# Tuning a nanobody's CDR3 against a gamma-butyrobetaine hydroxylase-like domain

The starting design is a 126-residue nanobody that lays its CDR3 loop alongside a strand of its target, a gamma-butyrobetaine hydroxylase-like N-terminal domain-containing protein from Gammaproteobacteria.

Target sequence: MQPKTKPTDIILHNQSRTLELLFDNGERFQLPWEYLRVFSPSKEVRARFGKDRILVLDKQDVVLEKIKPIGNYAVKLYFSDGHNSGLYDWRFLYELGINQASYWQEHLDRVAQLDN

Starting design: EVQLVESGGGLVQPGGSLRLSCAASGFPEKGNIQIHWVRRAPGKGEELVARISFDDGSTYYADSVKGRFTISADISKNTAYLQMNSLRVEDTAVYYCARVIVYRFGGLRIYFIDHWGQGTLVTVSS

A model of the two together, with the target as the first chain:
């Protein structure tokens, strides 16, 4: 299990549409807003039994409008599509950072399988 | 509506000096605002050169420019200046200013980079 770590800096980049995270262990991640929206930890998105995770589509233009710290352990992200029910704790943000490439590829594979 | 206007770039010989200005308009409020100078040299990524906080006057300099560059601000004019002395060929880059709003919550800092200028070219060559 990863040592507990927490961010010291969160930088919102409007032009690149990314959230940059600097953690106190020196790790730095740049997470696209779309990625954060697609992998929101809210019950709306999260699979109820691990097999029912909602496939989030058409968020390439979503804007991250607001970041609200929650206690000392998480942020709540407010997106331009009205989604604000995801609570991103520090452990989850770190997981998203470490697994960015693989998680995004999984998303793209699922989207491609819809082939609509 | 926020605008950032950079000026002061140009061609200068090694050892020379330039002073860049970054004038902000459309946001008169003080407090948690910083001006960042970022440069992009050919074939390189972006490098934060210097920043100044309008809140408390604190500054930061990249190691590559410490002792040669000085950032300052005139809060009444919403303007930041970058005095660049002892210029070297490797300082050649397009220099951008950015306005950054910083929110603090305990030990966490949250930064909004809400606007970038168009950039001003600095060329150091003999």
């Amino acid at each position: 299990m990863q040592p507990k770590t927490k961010p010291t800096d969160i930088i919102l980049h409007n032009q690149s549409r990314t959230l940059e995270l600097l953690f106190d262990n020196g790790e730095r991640f740049q997470l696209p807003w779309e990625y954060l929206r697609v992998f929101s930890p809210s019950k709306e998105v999260r699979a109820r039994f691990g097999k029912d995770r909602i496939l989030v589509l058409d968020k390439q233009d979503v804007v991250l409008e607001k970041i609200k710290p929650i206690g000392n352990y998480a942020v709540k992200l407010y997106f331009s599509d009205g989604h604000n029910s995801g609570l991103y704790d520090w452990r989850f943000l770190y997981e998203l950072g470490i697994n960015q490439a693989s998680y995004w590829q999984e998303h793209l594979d699922r989207v491609a399988q819809l082939d609509n | 509506e926020v605008q950032l206007v950079e000026s002061g770039g140009g061609l200068v010989q090694p050892g020379g000096s330039l002073r860049l200005s970054c004038a902000a308009s459309g946001f008169p409020e003080k407090g948690n605002i910083q001006i960042h100078w970022v440069r992009r040299a050919p074939g390189k990524g972006e490098e934060l050169v210097a920043r100044i906080s309008f809140d408390d006057g604190s500054t930061y300099y990249a190691d590559s420019v410490k002792g040669r560059f000085t950032i300052s601000a005139d809060i009444s004019k919403n303007t930041a200046y970058l005095q660049m002395n002892s210029l070297r060929v490797e300082d050649t880059a397009v220099y951008y200013c950015a306005r950054v709003i910083v929110y603090r919550f305990g030990g966490l800092r949250i930064y909004f980079i809400d606007h970038w200028g168009q950039g001003t070219l600095v060329t150091v060559s003999s």

Numbering runs sequentially along each chain, not by an antibody scheme. The binder's Arg109, Tyr111 and Ile113 form backbone hydrogen bonds with the target's Thr8, Ile10 and Leu12, much like an extra strand in a sheet. Between them, the binder's Ile110 and Phe112 rest on hydrophobic target side chains, as does nearby Leu108. Further out, binder Phe105 meets target Pro69, and the framework's Trp116 meets target Gln15.

Nothing here is measured: the structures are predictions, and each outcome comes from comparing the computed interfaces.

## Round 1: Arg109 to His, Tyr111 to Phe

Replacing Arg109 with His and Tyr111 with Phe is predicted to weaken binding. Both original side chains engage target Asp9, Arg through a salt bridge and Tyr through a hydrogen bond. His is mostly neutral and Phe has no hydroxyl, so both links may suffer, but the variant cannot be placed reliably enough to check. The start remains the working design.

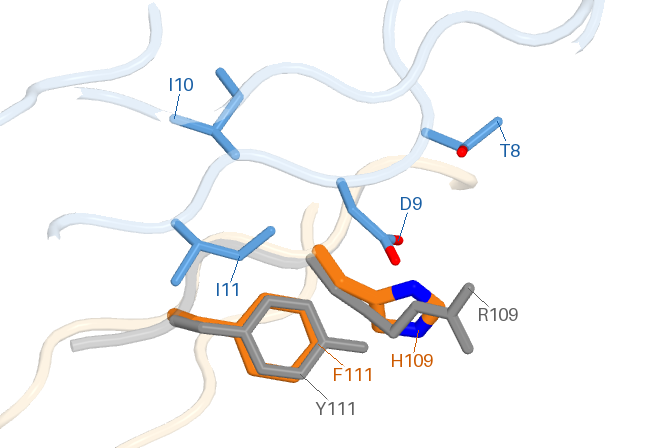
Arg109 to His and Tyr111 to Phe beside target Thr8 through Ile11, with old side chains gray, new ones orange and target residues blue. Here and below, any dashes link polar atoms that lie close in one sampled model; the description keeps to bonds found in a majority of the models.

## Round 2: Gly107 to Trp, Leu108 to Ile

With Gly107 to Trp and Leu108 to Ile, predicted binding ends up about as before. Gly107 only grazes target Thr8, whereas Trp reaches target Lys6 and Asn72 and hydrogen bonds to the Pro7 backbone. Ile108 keeps Leu's contacts with target Pro7, Ile10 and Trp90 but drops Thr8 and Asp9, and binder Ile110 loses target Ile67. Gains and losses may cancel, and neither replacement is kept.

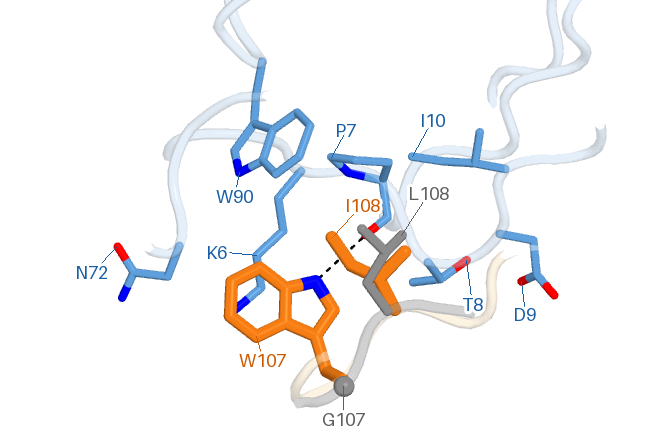
Gly107 to Trp and Leu108 to Ile near target Lys6, Pro7, Ile10, Asn72 and Trp90.

## Round 3: Leu108 to Thr, Ile110 to Trp

The binder takes Leu108 to Thr and Ile110 to Trp, and modelled binding suffers. Leu108 normally lies against target Pro7, Ile10 and Trp90, and Ile110 against target Ile10, Ile67 and Pro69. The variant's placement is uncertain, but Thr may cover too little of this greasy surface, or Trp may crowd it. The pair is dropped.

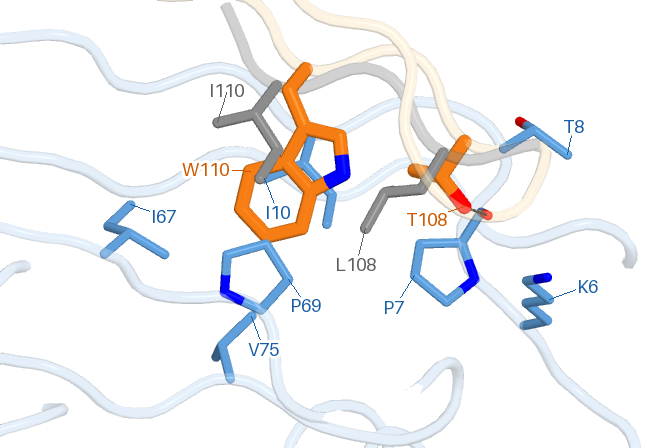
Leu108 to Thr and Ile110 to Trp near target Pro7, Ile10, Ile67 and Pro69.

## Round 4: Ile110 to Thr, Tyr111 to Thr

With Ile110 to Thr and Tyr111 to Thr, engagement with the target is expected to fade. No dependable arrangement emerges. Thr suits strands, but it offers less nonpolar surface than Ile110 gives target Ile67 and Pro69, or than Tyr111 gives target Ile11. Lost packing is therefore a plausible cause, and the working design stands.

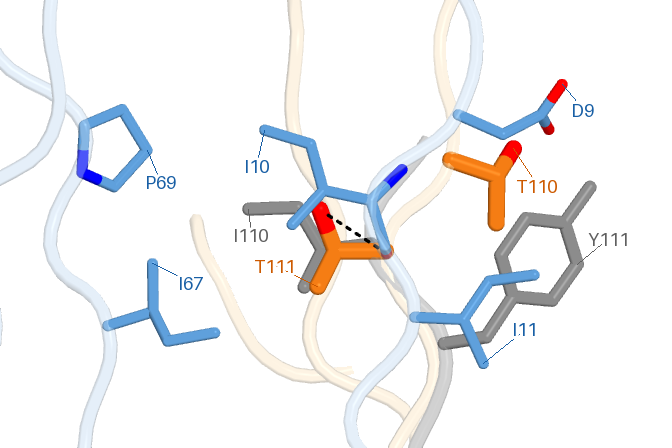
Ile110 to Thr and Tyr111 to Thr near target Asp9, Ile10, Ile11, Ile67 and Pro69.

## Round 5: Phe105 to Met, Leu108 to Gln

For Phe105 to Met with Leu108 to Gln, the computed call is weaker binding than the working design. A flexible chain replaces the ring against target Pro69, and a polar amide replaces the leucine against target Pro7 and Trp90. Either could hurt, and the modelled complex is too uncertain to separate them. Neither is kept.

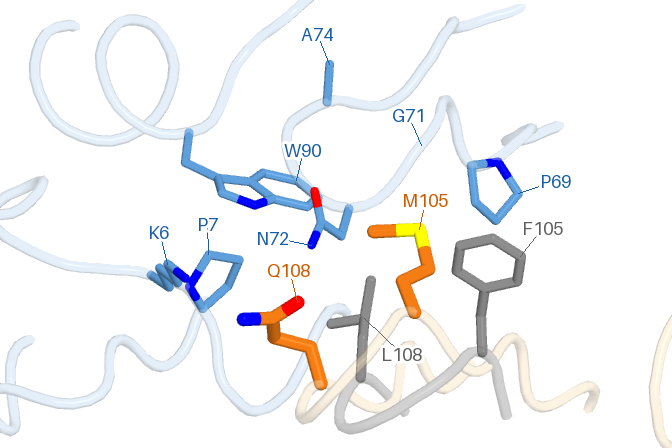
Phe105 to Met and Leu108 to Gln near target Pro7, Pro69 and Trp90.

## Round 6: Phe112 to Tyr

Phe112 to Tyr is predicted to strengthen binding. The ring rests on target Leu12 both before and after, while binder Ile110 loses its contact with target Ile10, so these contacts do not explain the gain. Chemically, Tyr preserves the aromatic surface and adds a hydroxyl capable of hydrogen bonding. Tyr112 enters the working design.

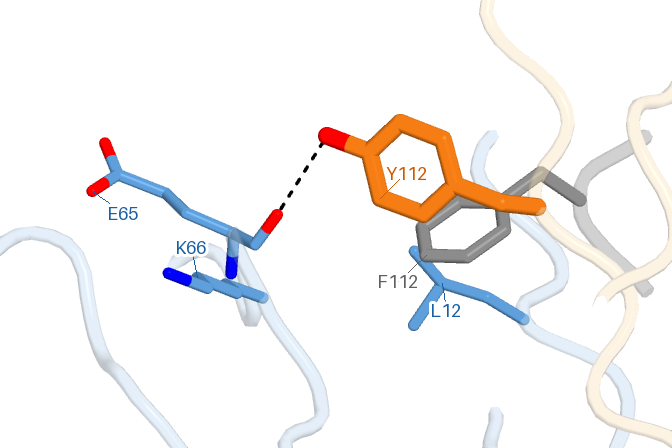
Phe112 to Tyr near target Leu12, Glu65 and Lys66.

## Round 7: Gly107 to Asn, Ile110 to Asn

As for Gly107 to Asn with Ile110 to Asn, predicted binding ends up far worse. The variant has no trustworthy placement. Asn110 would bring an amide to the nonpolar target residues Ile67 and Pro69, probably shedding water with little in return, though losing glycine's flexibility could also matter. Both are discarded.

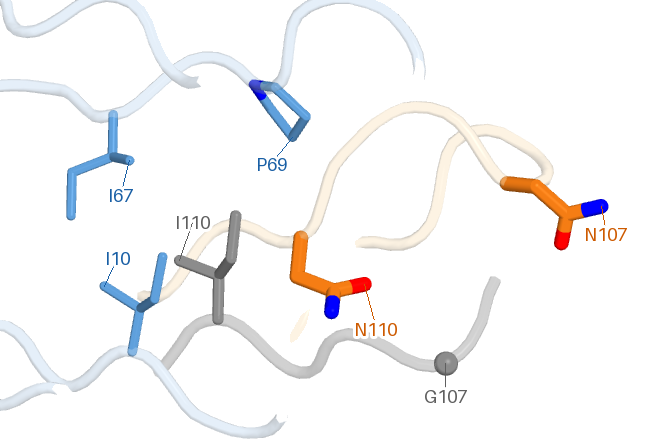
Gly107 to Asn and Ile110 to Asn, overlaid on the earlier design's pose, with target Ile10, Ile67 and Pro69.

## Round 8: Ile110 to Met

The only change is Ile110 to Met, and a large loss of predicted binding follows. Ile sits against target Ile67 and Pro69, while the Met variant cannot be positioned with confidence. Since Met is also hydrophobic, shape probably matters here: Ile is compact, branches near the backbone and favors strands, whereas Met is long and flexible. Ile110 stays.

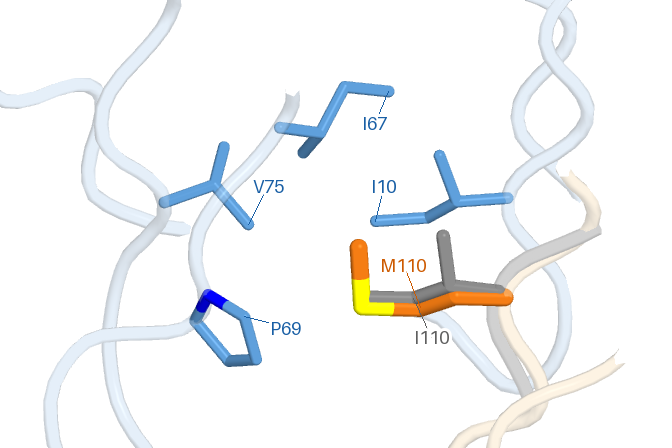
Ile110 to Met near target Ile10, Ile67, Pro69 and Val75.

## Round 9: Ile110 to Met, Tyr112 to His

The variant carrying Ile110 to Met and Tyr112 to His is expected to hold the target less well. Its contacts are unresolved, but His would offer target Leu12 a smaller, more polar ring. Met110 alone could account for a loss. The drop is milder than in round 8, for no visible reason, and the pair is not kept.

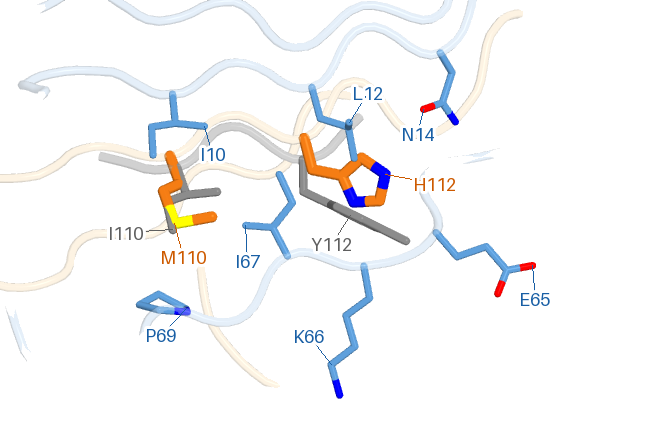
Ile110 to Met and Tyr112 to His near target Ile10, Leu12, Ile67 and Pro69.

## Round 10: Phe105 to Met, Tyr112 to Lys

For Phe105 to Met with Tyr112 to Lys, the prediction is much weaker binding than the working design. The rings that meet target Pro69 and Leu12 both go, and no reliable complex results. A charge beside Leu12 may be costly, although its share cannot be isolated. Both rings stay.

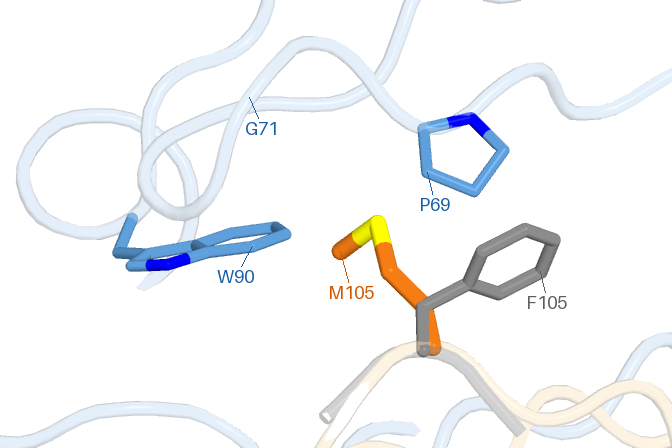
Phe105 to Met near target Pro69, Gly71 and Trp90.

## Round 11: Phe105 to Ala, Tyr111 to Arg

Phe105 to Ala plus Tyr111 to Arg is predicted to weaken binding. Ala105 gives up target Pro69 and finds no stable partner. Arg111 keeps the backbone bonds to target Ile10 and Leu12 and still touches Ile11, but loses Tyr's contacts with Asp9 despite its complementary charge.

A backbone hydrogen bond from binder Ile113 to target Asn14 also disappears, as does binder Trp116's contact with target Gln15. The central pairing seems to survive while both ends loosen, and the working design is unchanged.

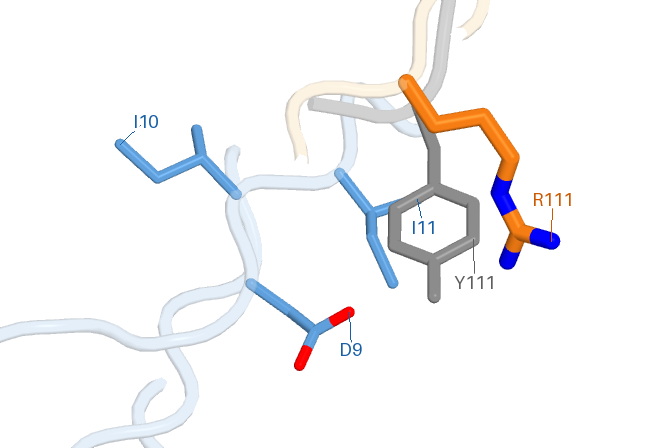
Tyr111 to Arg beside target Asp9, Ile10 and Ile11.

## Round 12: Ile110 to Lys

With Ile110 to Lys, modelled binding ends up far worse. The new contacts cannot be read reliably, but Lys would put a long, charged chain where Ile meets target Ile67 and Pro69. That fits a site wanting a compact, branched hydrocarbon, and Ile110 is retained.

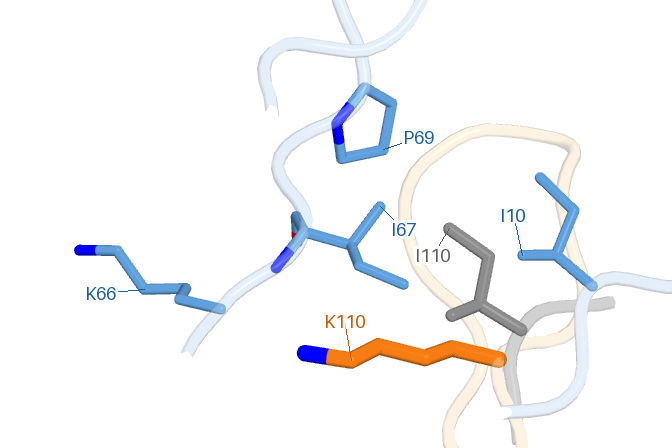
Ile110 to Lys near target Ile10, Lys66, Ile67 and Pro69.

## Round 13: Phe105 to Tyr, Tyr111 to Ile

The binder takes Phe105 to Tyr and Tyr111 to Ile, and predicted binding improves. Tyr105 keeps a ring against target Pro69. Ile111 preserves the backbone bonds to target Ile10 and Leu12 and the packing against Asp9 and Ile11, but cannot hydrogen bond to Asp9. Binder Ile113's backbone bond to target Asn14 is lost too.

The contacts alone do not explain the gain. Ile's preference for strands might help, but so might Tyr105. Both join the working design.

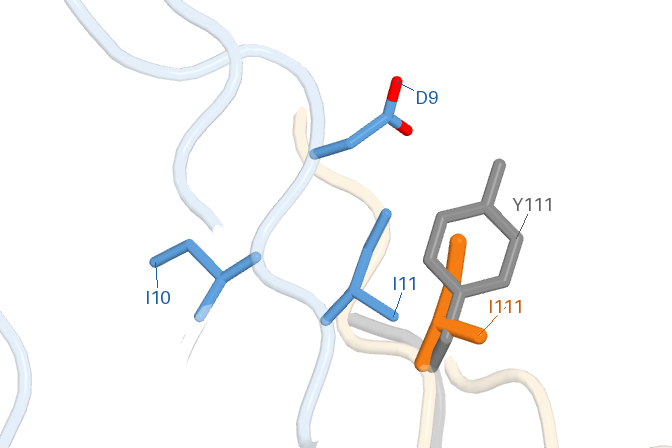
Tyr111 to Ile beside target Asp9, Ile10 and Ile11.

## Round 14: Arg109 to Glu, Tyr112 to Leu

With Arg109 to Glu and Tyr112 to Leu, engagement is expected to fall sharply. Glu would trade the salt bridge with target Asp9 for likely repulsion. In the working design, Tyr112 now hydrogen bonds to the backbone of target Ile67 as well as touching Leu12, and a leucine side chain cannot make that bond. With the variant's position in doubt, either explanation is possible. Neither replacement is kept.

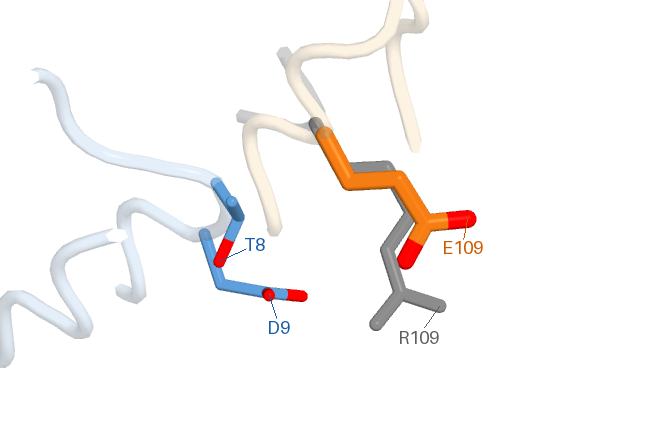
Arg109 to Glu beside target Thr8 and Asp9.

## Round 15: Glu29 to Leu, Arg109 to Asn

For Glu29 to Leu with Arg109 to Asn, the computed call is much stronger binding than the working design. Asn109 keeps the backbone bonds to target Thr8 and Ile10 and replaces the Asp9 salt bridge with a hydrogen bond. Binder residues 108, 109 and 111 all stop packing against Asp9.

Binder position 29, in CDR1, has no lasting target contact as either Glu or Leu, though an indirect effect is possible. The contacts do not account for so large a gain, and neither replacement can claim it alone. Both are carried forward.

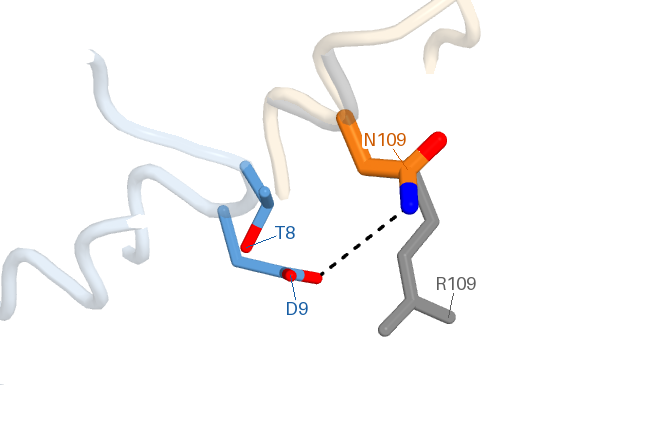
Arg109 to Asn beside target Thr8 and Asp9.

## Round 16: Ile111 to Val

Ile111 to Val is predicted to leave binding about the same. Val keeps the backbone bonds to target Ile10 and Leu12 and the contact with Ile11, while binder Leu108 regains target Asp9. Ile's extra carbon appears to matter little, and the working design keeps Ile111.

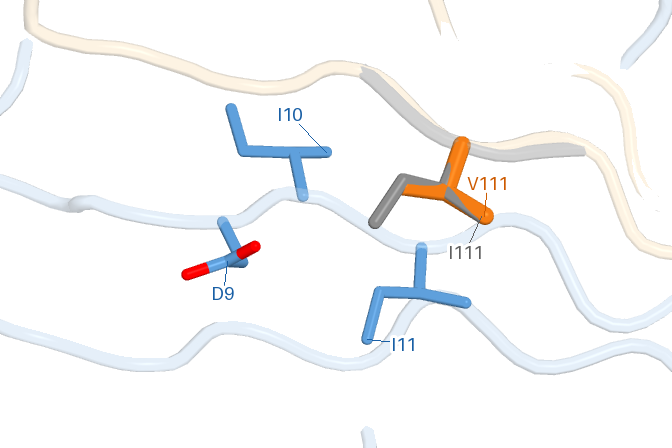
Ile111 to Val beside target Asp9, Ile10 and Ile11.

## The final design and what the target wants

The best design overall comes from round 15 and is predicted to bind far better than the start, with a confidently modelled interface. It carries Glu29 to Leu, Phe105 to Tyr, Arg109 to Asn, Tyr111 to Ile and Phe112 to Tyr.

Final design: EVQLVESGGGLVQPGGSLRLSCAASGFPLKGNIQIHWVRRAPGKGEELVARISFDDGSTYYADSVKGRFTISADISKNTAYLQMNSLRVEDTAVYYCARVIVYRYGGLNIIYIDHWGQGTLVTVSS

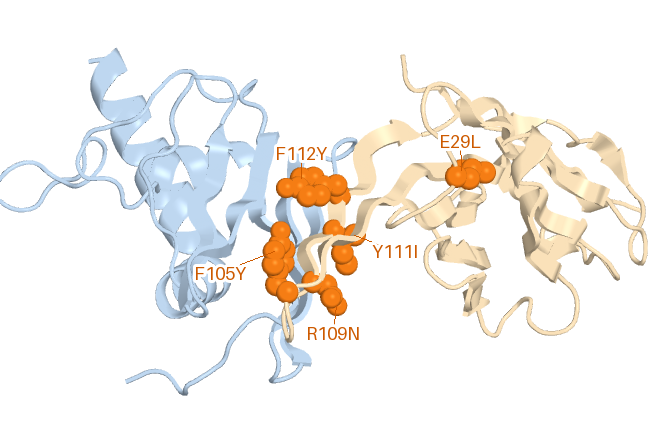
The final complex, with the target pale blue, the binder pale orange and side chains that differ from the start as orange spheres.

The predictions favor a CDR3 that pairs with the target's strand, using the backbone of binder residues 109, 111 and 113 to bond with target Thr8, Ile10, Leu12 and Asn14. Binder Asp114 and Trp116 extend the interface at target Asn14 and Gln15.

For side chains, they favor Ile or Val at binder position 111 against target Ile11, and Tyr at 112 to reach target Leu12 and the Ile67 backbone. The best designs also keep an aromatic ring at 105 against target Pro69 and an aliphatic residue at 108 against target Pro7, Ile10 and Trp90. Target Asp9 need not have a salt bridge, since binder Asn109 serves well, at least alongside Leu29.

The clearest predicted preference is for Ile at binder position 110, against target Ile67 and Pro69, where even Met fares badly. On the weaker evidence of paired replacements, the predictions also argue against polar residues at 108, a negative charge at 109, and giving up the rings at 105 and 112.